Client: My starting design is an 80-residue minibinder: TKMMIKMLKMMIKMYMKKMSKGRKKRARVVERMEKNGSNKKDEKELKRVKKELASIAAIMNELEYMLEEAKEEEREEEKQ

Its target is the bacterial imidazole glycerol phosphate synthase subunit HisH: MVAIVEYGAGNIRSLSNAIERIGGDYVVTSDPSLISAASHIILPGVGQAASVMCGVEERNLTKLIKSLNSPVLGICIGMQLLCSFSEEGDIGLLSVFDNRVVKLKSPGLKIPHMGWNRITKLRGPLFESIPEGEWFYFVHSYAPVISQETVAVTEYGCNFSSALNRRNFYGTQFHPEKSGAAGERFLKNFLNIDK

Predicted complex (target, then binder):
Amino acid sequence: MVAIVEYGAGNIRSLSNAIERIGGDYVVTSDPSLISAASHIILPGVGQAASVMCGVEERNLTKLIKSLNSPVLGICIGMQLLCSFSEEGDIGLLSVFDNRVVKLKSPGLKIPHMGWNRITKLRGPLFESIPEGEWFYFVHSYAPVISQETVAVTEYGCNFSSALNRRNFYGTQFHPEKSGAAGERFLKNFLNIDK
Amino acid sequence: TKMMIKMLKMMIKMYMKKMSKGRKKRARVVERMEKNGSNKKDEKELKRVKKELASIAAIMNELEYMLEEAKEEEREEEKQ
């Protein structure tokens, strides 16, 4: 049973449909008991850092999320929430990852970064059977800097962390639920990670 | 316009199918190379398929851009 955490961020339907397509069972919830009992936790979303962080705090989920020992995957804003600080609103975050989230510095390129782009320098179980340079869907104006936790890199005028991992916490800047068969493989890989 | 938006969405869906087919072709070539060992013919085919996937992605990115522009034009037309 996968818990998709509800804290006011959008895009839950697309993610739920993707989990269903790969045969996963899920619940959308903000209930601490259901989240703690889940075999896998997903932090979804699209939204602004301050607004989404406010939703997490209002539901008293900050300590709960940080205390989880089951695999946790943050998608897009959900990954950024796991970082230490975001320039979007100049706000402190959950600090599971030490990375700062910074505005993309991509001279001559459109912001937001929207569309298909490659991921490279792949490390770890999330990328089993996913080749270097595989295409995933991105839509974002901010991204985590590169660090020792970086397990995928993407270039869009600058290099940024397209995926992060520390212990049981994982994150992606791309949307696997919008990335076709490669995104489905990625989600299957996440669901195959054991506690 | 609404007709242009509908057409662009349909084209993006078509290229998503092309992406899926290209990924399957790449997987078949890689599997063949792993079973039979690398040779010049398979390496050349793999390079061709990778270029095809990059071309499909580039087309989809242009279509996404055009779709966003069409949506913005629709919003401006509704204000008039």

How does it sit?

Consultant: Two binder helices lie against the target. The first meets target Trp116 and Glu134, while the second runs across target Trp135, Trp116, Tyr137 and Lys110. All structures and outcomes here are predictions, with no binding measurements behind them.

Client: Take that as the reference. Binder Arg23 forms a salt bridge with target Glu134, and binder Glu64 rests against target Tyr137. Tell me what R23Q/E64K does to predicted affinity.

Consultant: Lowers it sharply, leaving no reliable pose. Losing the salt bridge or reversing the charge at 64 could be responsible.

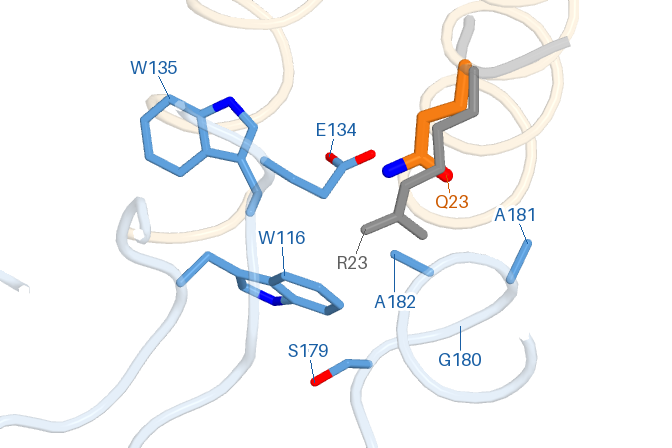
R23Q overlaid on the earlier pose near target Glu134 and Trp135, with the old side chain gray, the new one orange and target residues blue. Here and below, any dashes link polar atoms that lie close in one sampled model; the text follows the consensus of the predictions, so the two can differ.

Client: Binder Tyr65 leans on target Lys110. Does Y65W improve predicted affinity?

Consultant: No, it holds steady. The larger ring also reaches target Pro112 and Met114, without a clear benefit.

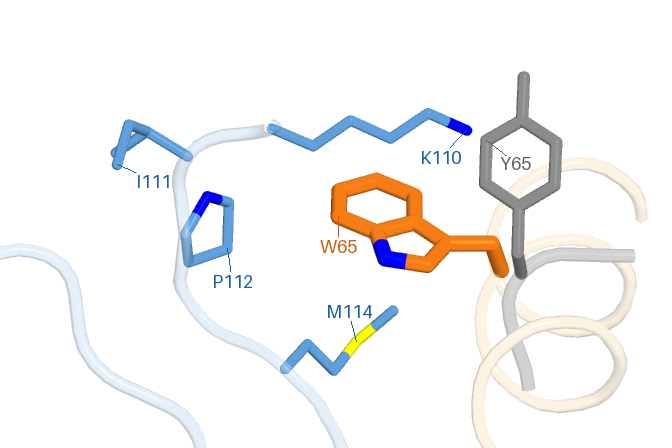
Y65W beside target Lys110, Pro112 and Met114.

Client: Binder Ala54 touches target Trp135. Would the A54V mutant be expected to bind less well than the reference?

Consultant: No, about as well. Valine meets the same ring, so a little extra bulk seems tolerated.

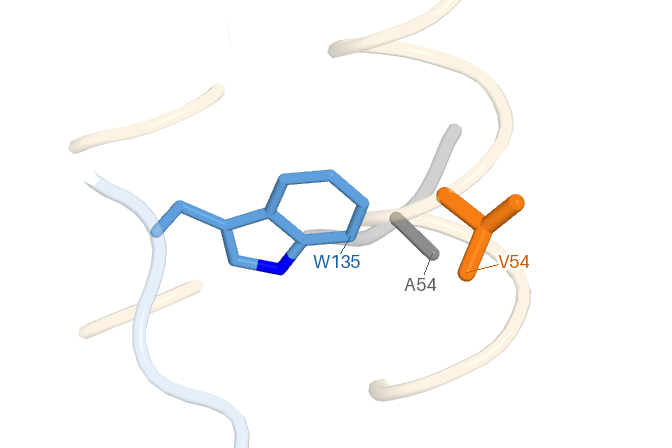
A54V beside target Trp135.

Client: Ala27, on the binder's first helix, has no lasting target contact. What does A27W do to computed affinity?

Consultant: Raises it, making this the reference. Tryptophan lies against target Pro131, Ala181, Ala182 and Arg185 and hydrogen-bonds to Glu134. Binder Arg26 trades its Glu134 salt bridge for hydrogen bonds to the backbone of target Glu132 and Gly133. Covering that largely nonpolar patch probably explains the gain.

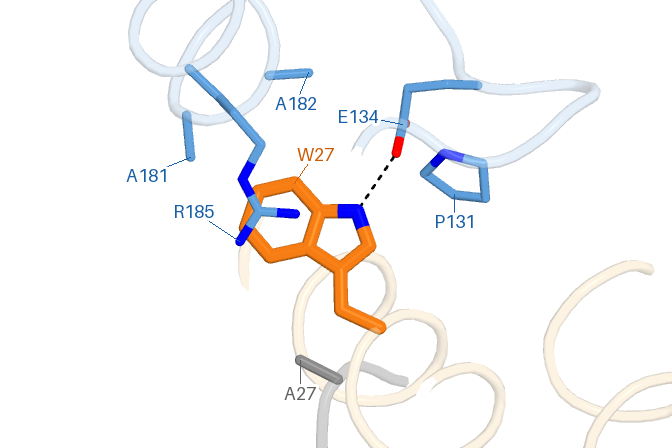
A27W with target Pro131, Glu134, Ala181, Ala182 and Arg185.

Client: Binder Glu64 now hydrogen-bonds to target Tyr137. Does E64I improve modelled affinity?

Consultant: No, it drops steeply, and no dependable pose emerges. Isoleucine cannot accept a hydrogen bond from the tyrosine hydroxyl, which suggests the carboxylate matters.

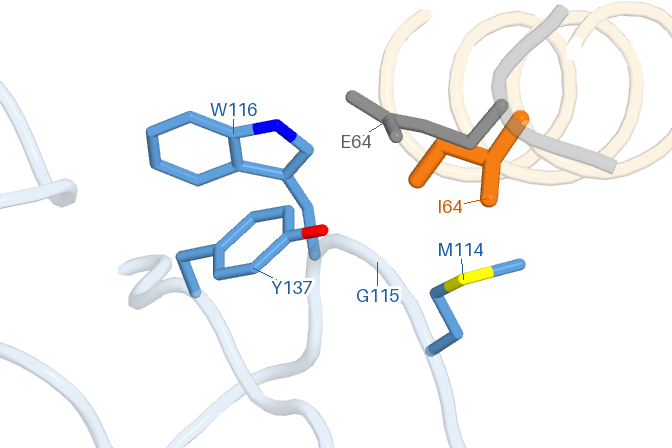
E64I overlaid on the earlier pose near target Trp116 and Tyr137.

Client: Binder Met19 grazes target Trp135, and Glu64 has that bond to Tyr137. Would M19I/E64R be predicted to bind less well?

Consultant: Yes, far less well, with its placement uncertain. The edit at 19 may contribute, but lysine, isoleucine and arginine at 64 all accompany large losses, pointing to a need for the glutamate.

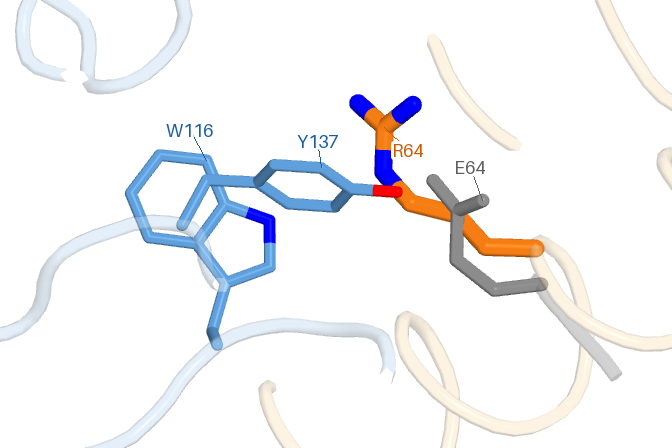
E64R near target Trp116 and Tyr137.

Client: Binder Met60 sits against target Trp116. Tell me what M60F does to predicted affinity.

Consultant: Lowers it greatly, and the model cannot place the binder with confidence. A rigid aromatic ring may not fit where an aliphatic chain does.

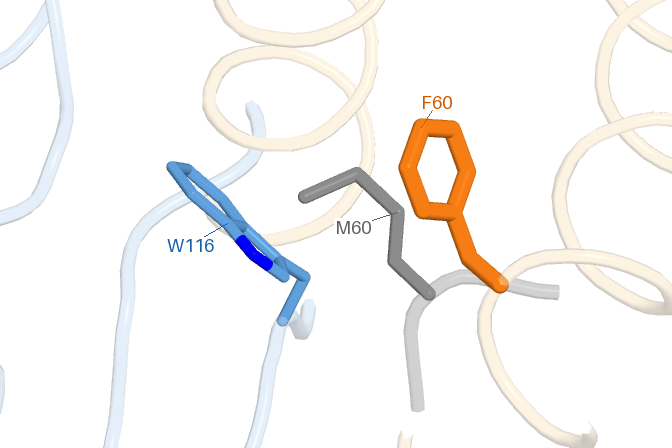
M60F overlaid on the earlier pose beside target Trp116.

Client: Binder Glu68 touches target Met114. Does E68D improve computed affinity?

Consultant: No, it drops. Aspartate still touches Met114, but binder Arg23 loses target Ala182, and binder Arg26 returns from the target backbone to Glu134. The shorter side chain may shift the binder, though the local contacts don't explain the loss.

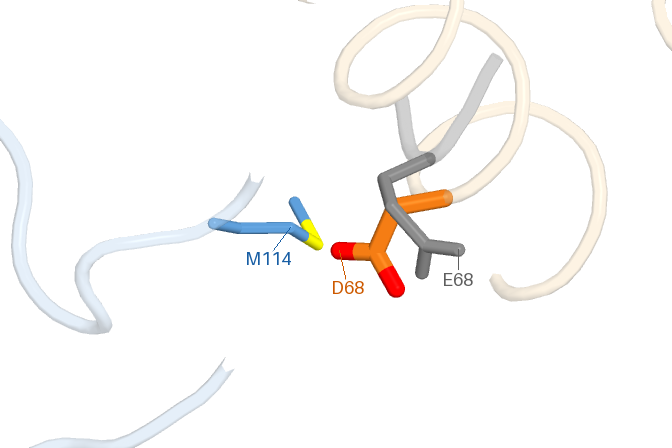
E68D beside target Met114.

Client: Binder Tyr65 now contacts target Lys110 and Met114 and hydrogen-bonds to the backbone of Pro112 and Met114. Would Y65E be expected to bind less well?

Consultant: Yes, less well. Glutamate forms a salt bridge with Lys110 but gives up the ring's packing and backbone bonds. An exposed charge pair is probably poor compensation.

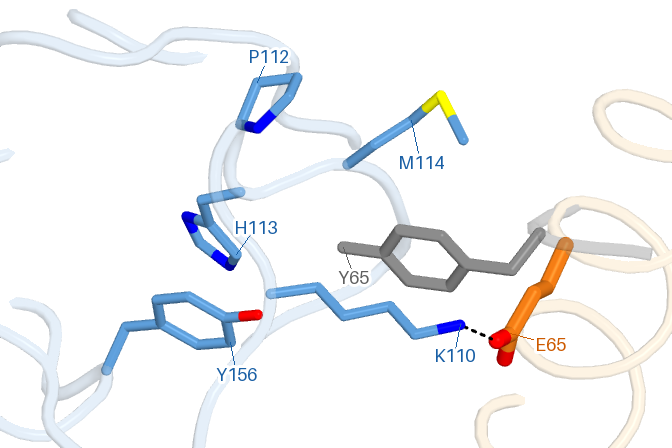
Y65E with target Lys110, Pro112 and Met114.

Client: Binder Leu53 just brushes target Trp135. What does L53M do to modelled affinity?

Consultant: Leaves it essentially unchanged. Methionine only skims target Glu134 and Trp135, apparently too lightly to matter.

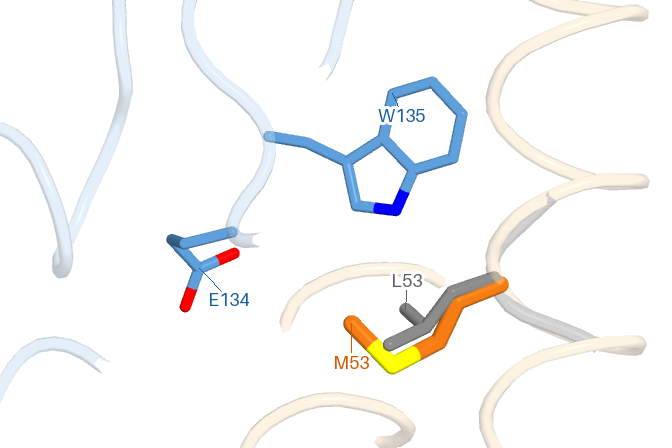
L53M near target Glu134 and Trp135.

Client: Binder Met16 and Asn61 both contact target Trp116, with Asn61 hydrogen-bonding to its backbone. Binder Arg26 bonds to the backbone of target Glu132 and Gly133. Does M16F/R26M/N61K improve predicted affinity?

Consultant: No, it falls a long way, with no trustworthy pose. Crowding at Trp116 or lost backbone bonds could explain it, but no edit can be singled out.

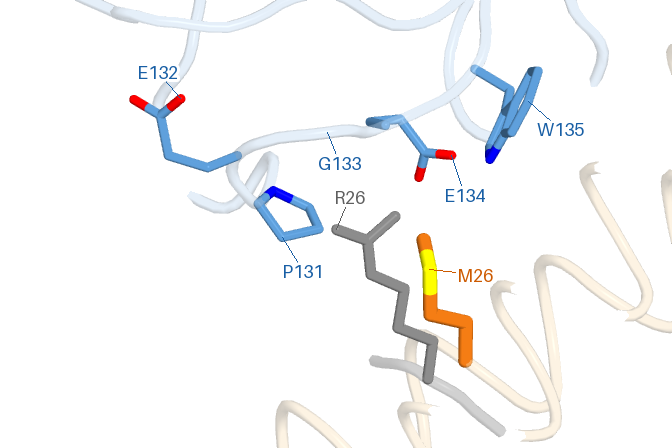
R26M near target Glu132, Gly133 and Glu134.

Client: Binder Leu53 still skims target Trp135, and Tyr65 lies against target Lys110 and Met114. Would L53Q/Y65W be expected to bind less well?

Consultant: No, better, so it becomes the reference. Gln53 settles against Trp135, while Trp65 spans target Lys110, Ile111, Pro112 and Met114 without the tyrosine's backbone bonds. Broader packing may help. Y65W alone is neutral in the starting design, so the gain could come from Gln53 or the combination.

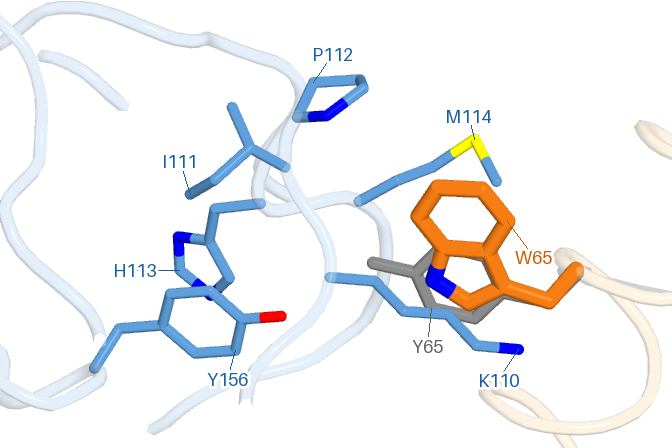
Y65W with target Lys110, Ile111, Pro112 and Met114.

Client: Binder Ala57 sits against target Trp135. Tell me what A57L does to computed affinity.

Consultant: Lowers it. Leucine reaches target Trp116 as well, but binder Ala54 loses touch with Trp135. The extra bulk probably props the helix away.

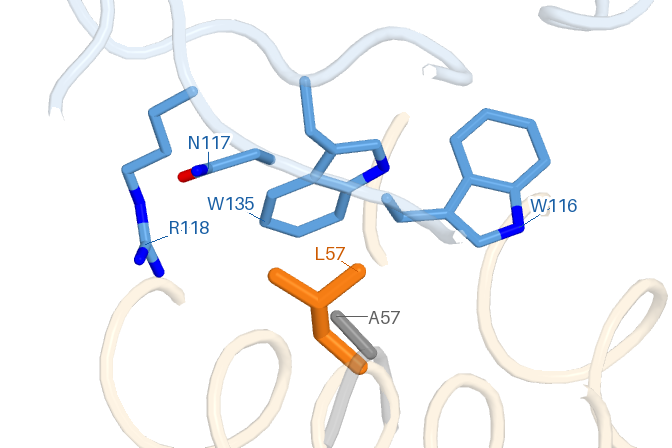
A57L with target Trp116 and Trp135.

Client: Binder Arg23 has its salt bridge to target Glu134, touches Ala182 and bonds to the backbone of Trp135 and Ser179. Does R23T improve predicted affinity?

Consultant: Yes, it improves, and this is now the reference. Threonine hydrogen-bonds to Glu134 and nestles against target Ala181 and Ala182. Binder Ser20 gains a bond to the Ala181 backbone, and binder Lys24 touches that residue too. A smaller side chain seems to let the helix approach more closely, so the salt bridge looks dispensable.

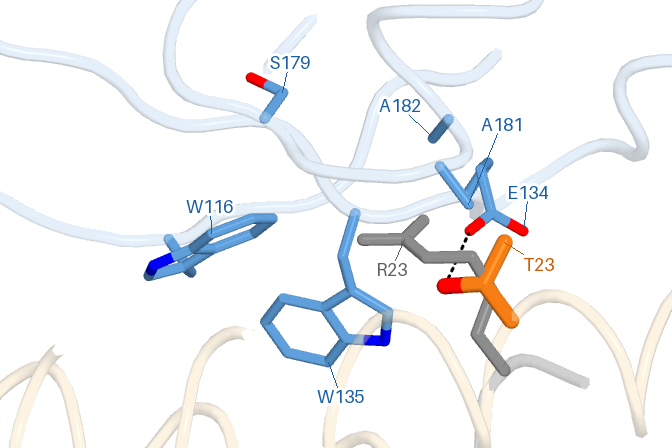
R23T with target Glu134, Ala181 and Ala182.

Client: Binder Trp27 covers target Pro131, Ala181, Ala182 and Arg185. Binder Met60 touches target Trp116, and binder Glu68 touches target Met114. Would W27M/M60L/E68H be expected to bind less well?

Consultant: No, better, and all these edits are kept. Met27 retains Pro131 and Arg185, while Leu60 and His68 keep their predecessors' partners. Binder Val30 now reaches Pro131, and binder Thr23 and Arg26 press against Glu134. The first helix may seat more snugly, but the credit cannot be divided.

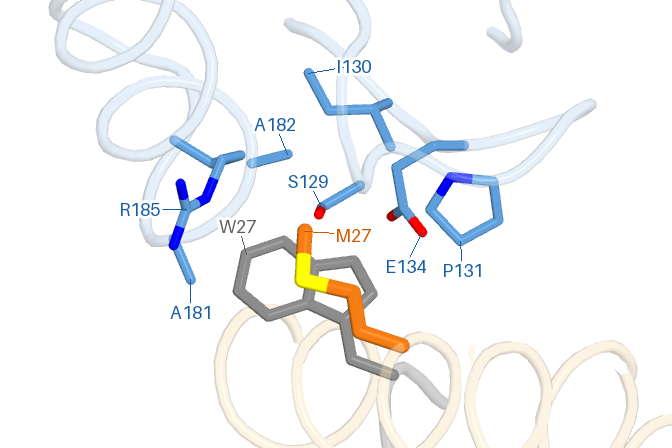
W27M with target Pro131 and Arg185.

Client: Which design is best overall?

Consultant: That last mutant, which carries R23T/A27M/L53Q/M60L/Y65W/E68H relative to the start. It has a confidently modelled interface and is predicted to bind far better than the starting design: TKMMIKMLKMMIKMYMKKMSKGTKKRMRVVERMEKNGSNKKDEKELKRVKKEQASIAAILNELEWMLHEAKEEEREEEKQ

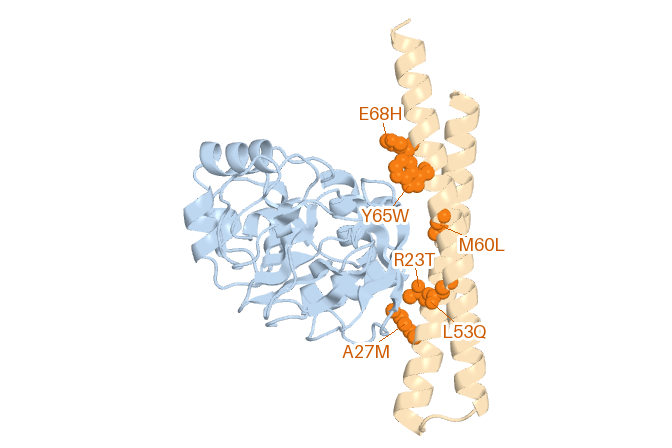
The final complex, with the target pale blue, the binder pale orange and side chains that differ from the start as orange spheres.

Client: What does this target want from a binder?

Consultant: On the first helix, the predictions favor a small polar threonine at 23, beside target Glu134 and Ala181, and a sizeable hydrophobic side chain at 27, over target Pro131. The best design also keeps Met16 against target Trp116 and Arg26 along the Glu132 and Gly133 backbone, though neither is tested alone.

On the second helix, they favor a small residue at 57 against target Trp135, methionine or leucine at 60 against Trp116, glutamate at 64 for Tyr137, and an aromatic ring at 65 over Lys110 and Met114. Binder Gln53, Asn61 and His68 suit the final model, with their individual contributions unresolved.

The predictions argue against replacing Glu64 with a hydrophobic or positive residue, adding bulk at 57, putting phenylalanine at 60, shortening 68 to aspartate, or trading the ring at 65 for a salt bridge.